User: What surface does this nanobody cover on its target, a protein acetyllysine N-acetyltransferase from Bacillota?

Target: MIDNLVKEIKKAKSIVFFTGAGVSTESGIPDFRSTKGLYLSKYDGYTPEVIISHSFFYHNPDVFYRFYHDKIVHPEAKPNDFHYGITKFKDMNYDVSVVTQNIDDLHNIAGNGKVYELHGSISRNNCIKCHKFFNLDYIIAKRGKTVRCDECNSLVKPDVVLYEEQLDQVIIEQSIQAIIDADVLIVAGTSLSVYPAASFIDFYTKNCLCILNKTSTPRDSKADYVFYDSCSVVLNKIIEKLERNDE

Starting nanobody: QVQLQESGGGLVQAGGSLRLSCTTSGFTFKYYISSWFRQAPGEEREFVGAINWNTGSTDYADSVKGRFTISRDNAKNTFYLQMNSLKTEDTAVYYCAKLSLGARSPKIEEKYYWGQGTQVTVSS

Modelled complex:
């Protein structure tokens, strides 16, 4: 199985990585959907799903920002071997794009190239009234407080797509077009059980759909290659085989 | 402004055939998953089938596999539901829908743009 995948990758010019929370767990960022007891373990009496919504942000910003600082922003997180593995594909002269549900900015920090952030990023923040830009360091400096603009004192909103909000249509178009054009599509660290992720990969029609996830997904039977293991371990095995065959 | 309009519903005898059409307008995004749903009196709206506009790939509910076929005509901005070997159980209001790829919602039904529905009645 893996040797046939490596053979197909050697023929490819473009590779798209479609990533979810599972690629960042080795960086210390937990996957909320895999956390046992999440439904029974509320934060200030609310579920995480309720807190991460448009209406909640505007009506309960104090609770939102306590949760955001406690559970969403991980200042110590660094790219792991999966993120750096993507950069190795760039170094091998592949046309690499990343379509990610993650907001942690780790693909960009690792230098992964073209990164399409479906849900935005914790790295970008703007005042809701005057639109002044604030970086992540400003958010981190306000830990324990509701984050407000230093010029007009209005709320600062993260460039993170909350529930009840729309994804950026330009990002969606670029992501789907990258998937349509891809020679190889590698889906990593997502169960593909939540929209829109499952819908995006249905636009891939070529013969090298690869799924890297610790558990099965609803799309396993439609994939050309499936690996139930750590995303970084599998990706590094692929890279190792590509490097040996270049000799 | 996004609009979907069904047509082609009516009364048909069991074992017969009927073709529904859904004409769409106001969609500026070129990537779609288009779907048919139905709702019988007193029941919840149920999935019938879907087509990916770009690939032509289709998916169907088990209750209609082999009897119903979804197709599209890109030039007319229209997709179709061909219903064959109709049963009295197929009696329902049929809705066409398009999946909105831009909505972040925990409820999948909130991610669709809906038509107004067309009645299909299958008599014995």
């Amino acid at each position: 199985m893996i040797d046939n995948l490596v053979k197909e990758i050697k023929k490819a010019k473009s590779i798209v990585f479609f990533t979810g929370a599972g690629v960042s767990t080795e960086s210390g960022i937990p996957d909320f959907r895999s956390t046992k007891g999440l439904y029974l373990s509320k934060y200030d009496g609310y579920t995480p799903e309720v807190i991460i919504s448009h209406s909640f942000f505007y009506h309960n910003p104090d609770v939102f920002y306590r949760f955001y600082h406690d559970k969403i922003v991980h200042p110590e997180a660094k790219p792991n071997d999966f993120h750096y593995g993507i950069t190795k594909f760039k170094d091998m002269n592949y046309d690499v794009s990343v379509v990610t549900q993650n907001i942690d900015d780790l693909h960009n920090i690792a230098g992964n190239g073209k990164v399409y952030e479906l849900h935005g990023s914790i790295s970008r923040n703007n005042c809701i009234k005057c639109h002044k830009f604030f970086n992540l360091d400003y958010i981190i400096a306000k830990r324990g407080k509701t984050v407000r603009c230093d010029e007009c004192n209005s709320l600062v909103k993260p460039d993170v797509v909350l529930y009840e909000e729309q994804l950026d249509q330009v990002i969606i178009e670029q992501s789907i077009q990258a998937i349509i054009d891809a020679d190889v599509l590698i889906v990593a660290g997502t169960s593909l059980s939540v929209y829109p992720a499952a819908s995006f990969i249905d636009f891939y029609t070529k013969n090298c759909l690869c799924i890297l996830n610790k558990t099965s997904t609803p799309r396993d039977s439609k994939a050309d290659y499936v690996f139930y293991d750590s995303c970084s371990v599998v990706l590094n095995k692929i890279i190792e085989k590509l490097e040996r065959n270049d000799e | 402004q996004v609009q979907l309009q069904e047509s082609g519903g009516g009364l048909v005898q069991a074992g017969g055939s009927l073709r529904l059409s859904c004409t769409t307008s106001g969609f500026t995004f070129k990537y779609y998953i288009s779907s048919w749903f139905r709702q019988a009196p007193g029941e919840e709206r149920e999935f019938v089938g879907a087509i990916n506009w770009n690939t032509g790939s289709t998916d169907y509910a088990d209750s209609v596999k082999g009897r119903f076929t979804i197709s599209r005509d890109n030039a007319k901005n229209t997709f179709y539901l061909q219903m064959n070997s109709l049963k009295t159980e197929d009696t329902a209001v049929y809705y066409c829908a398009k999946l909105s790829l831009g909505a972040r919602s925990p409820k999948i039904e909130e991610k669709y743009y809906w038509g107004q529905g067309t009645q299909v009645t299958v008599s014995s």

Expert: It covers a largely hydrophobic helical surface, including target I172, I176, F200 and F203, and neighboring loops around target H119, Y163 and Y195. Numbering runs sequentially along each chain, without an antibody scheme. All structures and binding outcomes here are computed, not measured.

User: Take the best design so far as the reference, beginning with this one. Does the binder mutant F29V/R104A damage the interface?

Expert: Yes, binding likely suffers. In the reference, binder F29 lies against target Q169, I172, E173 and I176. Binder R104 meets target H119, V161 and Y163 and hydrogen-bonds to the loop's backbone. Shrinking both plausibly costs packing, but the mutant cannot be placed reliably, and neither mutation can be blamed alone.

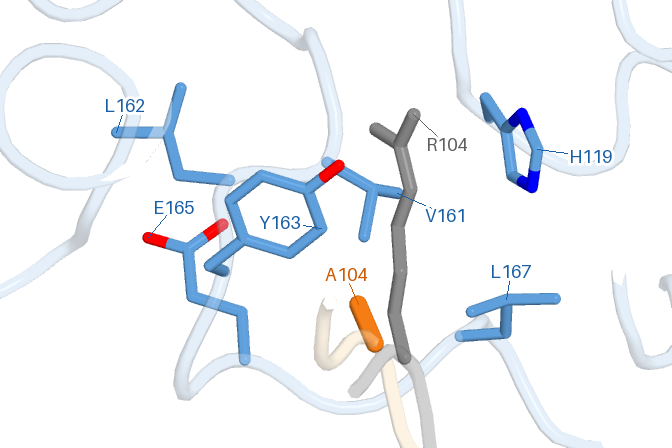
R104A beside target H119, V161 and Y163, with the old side chain gray, the new one orange and target residues blue. These views use one predicted model apiece and draw its polar contacts as dashes; the discussion ignores those that don't recur across predictions.

User: Does L101N lose or gain affinity relative to the reference?

Expert: It is predicted to lose affinity. Binder L101, in CDR3, rests on target F200 and F203. The mutant's contacts are uncertain, but a polar amide probably suits those aromatic rings less than leucine does.

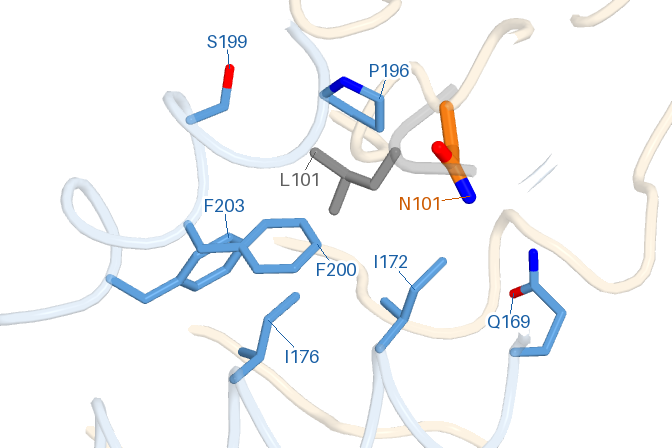
L101N near target I172, F200 and F203.

User: Y31E: keep or toss, binding-wise?

Expert: Toss; predicted binding worsens. Binder Y31, in CDR1, spans target E173, I176, I180 and F203 and hydrogen-bonds to Q177. No dependable arrangement emerges for the mutant, though glutamate would remove the ring and bring negative charge near target E173.

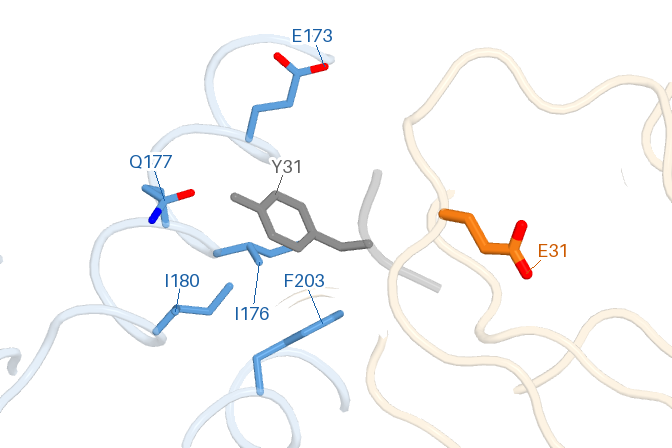
Y31E with target E173, I176, Q177, I180 and F203.

User: Does Y31L/Y32W harm the interface?

Expert: Yes, binding likely weakens. Leucine cannot make binder Y31's hydrogen bond to target Q177, while tryptophan adds bulk where binder Y32 only grazes target F203. Either could matter, and the modelled complex is too uncertain to say more.

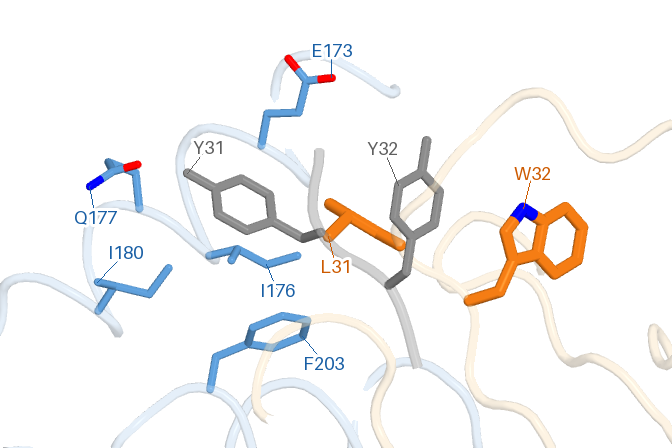
Y31L/Y32W near target I176, Q177 and F203.

User: Does R104H lose or gain affinity?

Expert: It gains a great deal of predicted affinity and becomes the reference. Binder H104 keeps arginine's contacts with target H119, V161 and Y163 and adds L162 and L167. Hydrogen bonds to the target backbone persist at V161 and E164, though not E165. The compact ring seems to fit this loop better. Elsewhere, binder L99 gains target P196, while binder L101, P106 and I108 lose target F203, E49 and Y195, respectively.

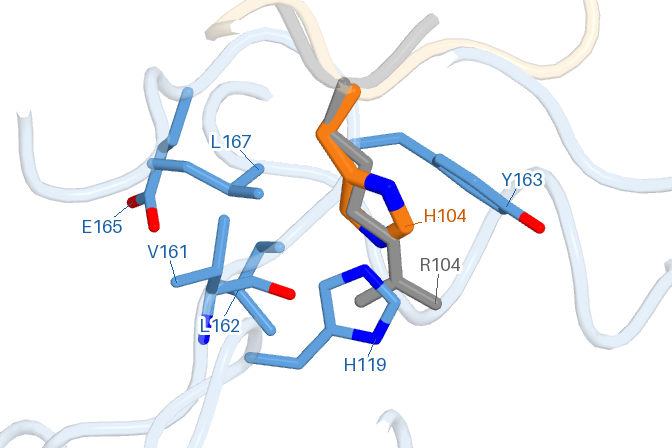
R104H among target H119, V161, L162, Y163 and L167.

User: Y32S/G102L: keep or toss?

Expert: Keep; computed binding improves, so both join R104H in the reference. Binder L102 retains glycine's backbone hydrogen bond with target L167 and adds packing against Q166, Q169 and I172. Binder residue 32 still only brushes target F203, and binder L99 loses target P196. The new leucine packing is a plausible cause, but neither mutation is tested alone.

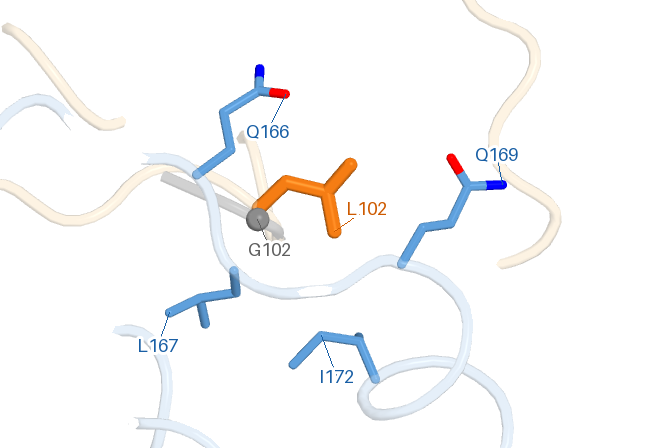
G102L beside target Q166, L167, Q169 and I172.

User: Can you tell me whether N54Q/P106V damages the interface?

Expert: Yes, binding likely suffers. In CDR2, binder residue 54 trades target F203 for I180. Binder V106 touches target E49 and Y163, as proline does in the current reference, and binder L99 gains target Y195. Losing the aromatic contact or proline's rigidity might be responsible.

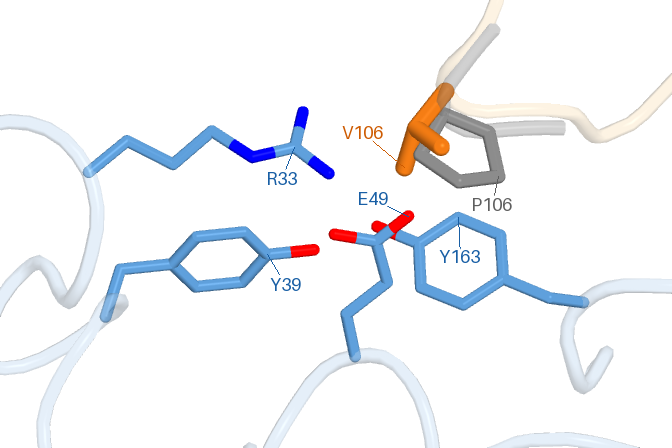
P106V near target R33, Y39, E49 and Y163.

User: Is affinity lost or gained with N54L/L99S?

Expert: A loss is predicted. Binder residue 54 still meets target F203, while binder residue 99 goes from skimming target S199 to having no stable partner. Binder L101 gains target P196, but binder Y31 loses target I180 and binder I33 loses target F203. The cost may therefore be indirect, through looser packing nearby.

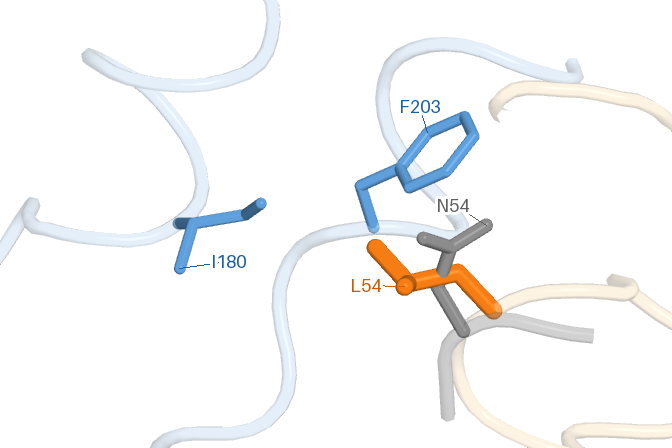
N54L beside target I180 and F203.

User: K30Y/S105K: keep or toss?

Expert: Toss; predicted binding worsens sharply. Binder K30 and S105 make only glancing contact with target Q177 and Y163, respectively, and the mutant has no trustworthy placement. The contacts do not explain so large a drop.

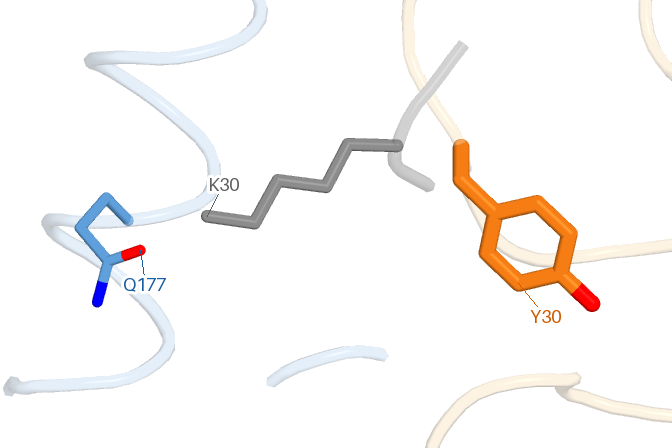
K30Y near target Q177.

User: Would Y31E/T55S damage the interface?

Expert: Yes, binding likely suffers badly. Binder E31 retains only target F203, giving up E173, I176, I180 and the Q177 hydrogen bond. Binder S55 loses threonine's contact with target T205, and binder I33 and N52 stop packing against target F203. New contacts from binder L99 and L101 to target Y195 and I172 apparently cannot compensate. This agrees with Y31E alone, although T55S may contribute.

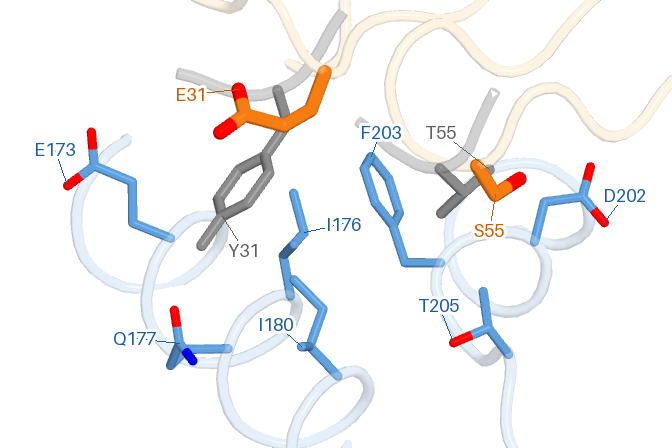
Y31E/T55S with target E173, Q177, F203 and T205.

User: Does K30R lose or gain affinity?

Expert: Neither, by prediction, so the reference keeps lysine. Both side chains are long and positive, and both hardly reach target Q177, which probably explains the similar result.

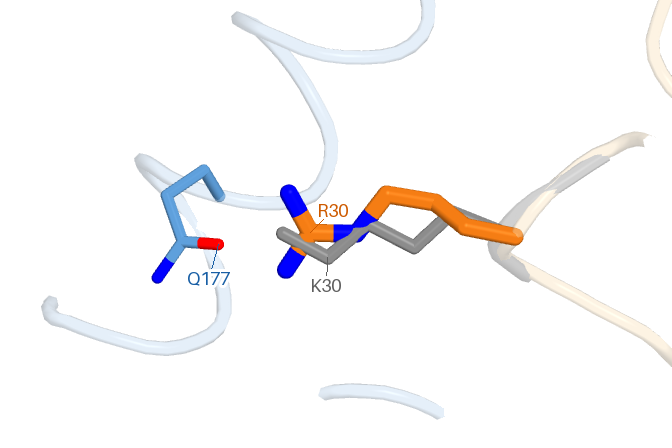
K30R near target Q177.

User: K111L: keep or toss?

Expert: Keep; modelled binding improves, making this the reference. Binder L111 gives up lysine's hydrogen bond to the backbone of target Y195 but still lies against that residue, and binder L99 regains target P196. A nonpolar side chain may suit this tyrosine and proline patch better than a charged one, which is costly to shield from water.

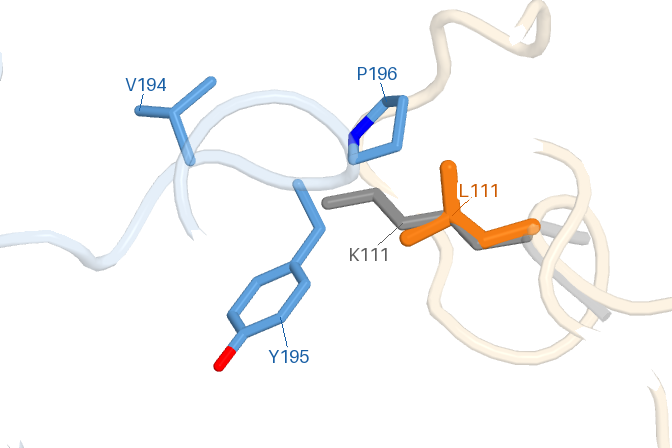
K111L beside target V194, Y195 and P196.

User: Does L102S/H104L hurt the interface?

Expert: Yes, binding likely declines. Binder S102 keeps the backbone bond to target L167 but loses Q169 and I172. Binder L104 holds target V161 and Y163 and gains a backbone bond with E165, yet loses H119, L162, L167 and the hydrogen bond to V161. Binder L99 and P106 also lose target P196 and E49. Reduced packing probably outweighs the extra bond, though each mutation's share is unknown.

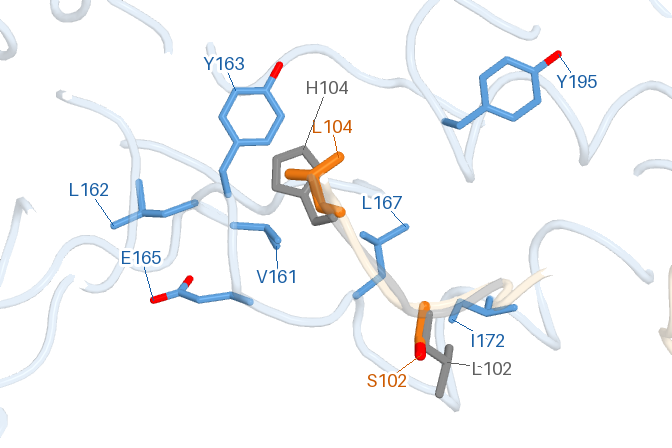
L102S/H104L among target V161, L162, Y163, L167 and I172.

User: Does S100G/L101F lose or gain affinity?

Expert: It is expected to lose affinity heavily. Binder residue 100 still only skims target P196. Binder F101 leaves leucine's partner, target F200, for Q169, I172, P196 and a backbone bond with L167. The nanobody shifts, and despite some new contacts elsewhere, binder F29 loses target Q169, I172 and E173. The larger ring may displace binder F29, or glycine may loosen CDR3.

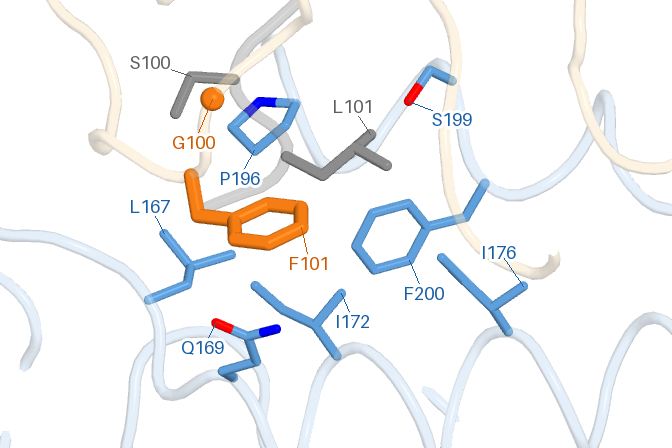
S100G/L101F near target L167, Q169, I172, P196 and F200.

User: Which design comes out best overall?

Expert: The one carrying Y32S/G102L/R104H/K111L. It is predicted to bind far better than the start, with a confidently modelled interface.

Final nanobody: QVQLQESGGGLVQAGGSLRLSCTTSGFTFKYSISSWFRQAPGEEREFVGAINWNTGSTDYADSVKGRFTISRDNAKNTFYLQMNSLKTEDTAVYYCAKLSLLAHSPKIEELYYWGQGTQVTVSS

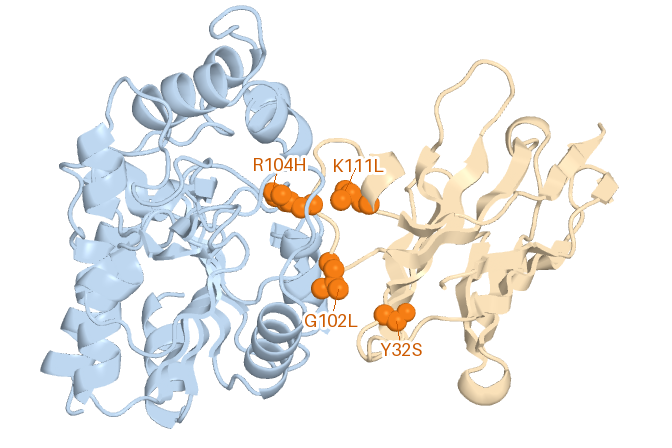
The final complex, with the target pale blue, the binder pale orange and the side chains of Y32S/G102L/R104H/K111L as orange spheres.

User: What does this target want from a binder?

Expert: The predictions favor aromatic residues in CDR1, with binder F29 and Y31 covering the target helix from Q169 to I180 and the tyrosine hydrogen-bonding to target Q177. Binder I33, N52 and N54 gather around target F203, with N52 bonding to the backbone of target D202 and binder T55 meeting target T205.

In CDR3, they favor histidine at binder 104, against target H119 and the V161 to L167 loop, with binder P106 beside target E49 and Y163. Leucines supply the remaining packing: binder L99 on target P196, L101 on F200, L102 on Q169 and I172, and L111 on Y195.

They disfavor glutamate at binder 31 and asparagine at 101. Paired mutations also suggest, less firmly, avoiding smaller side chains at binder 29 and 102, alanine or leucine at 104, and extra bulk at 101. Even lightly contacting positions deserve care, since K30Y/S105K sharply reduces predicted binding.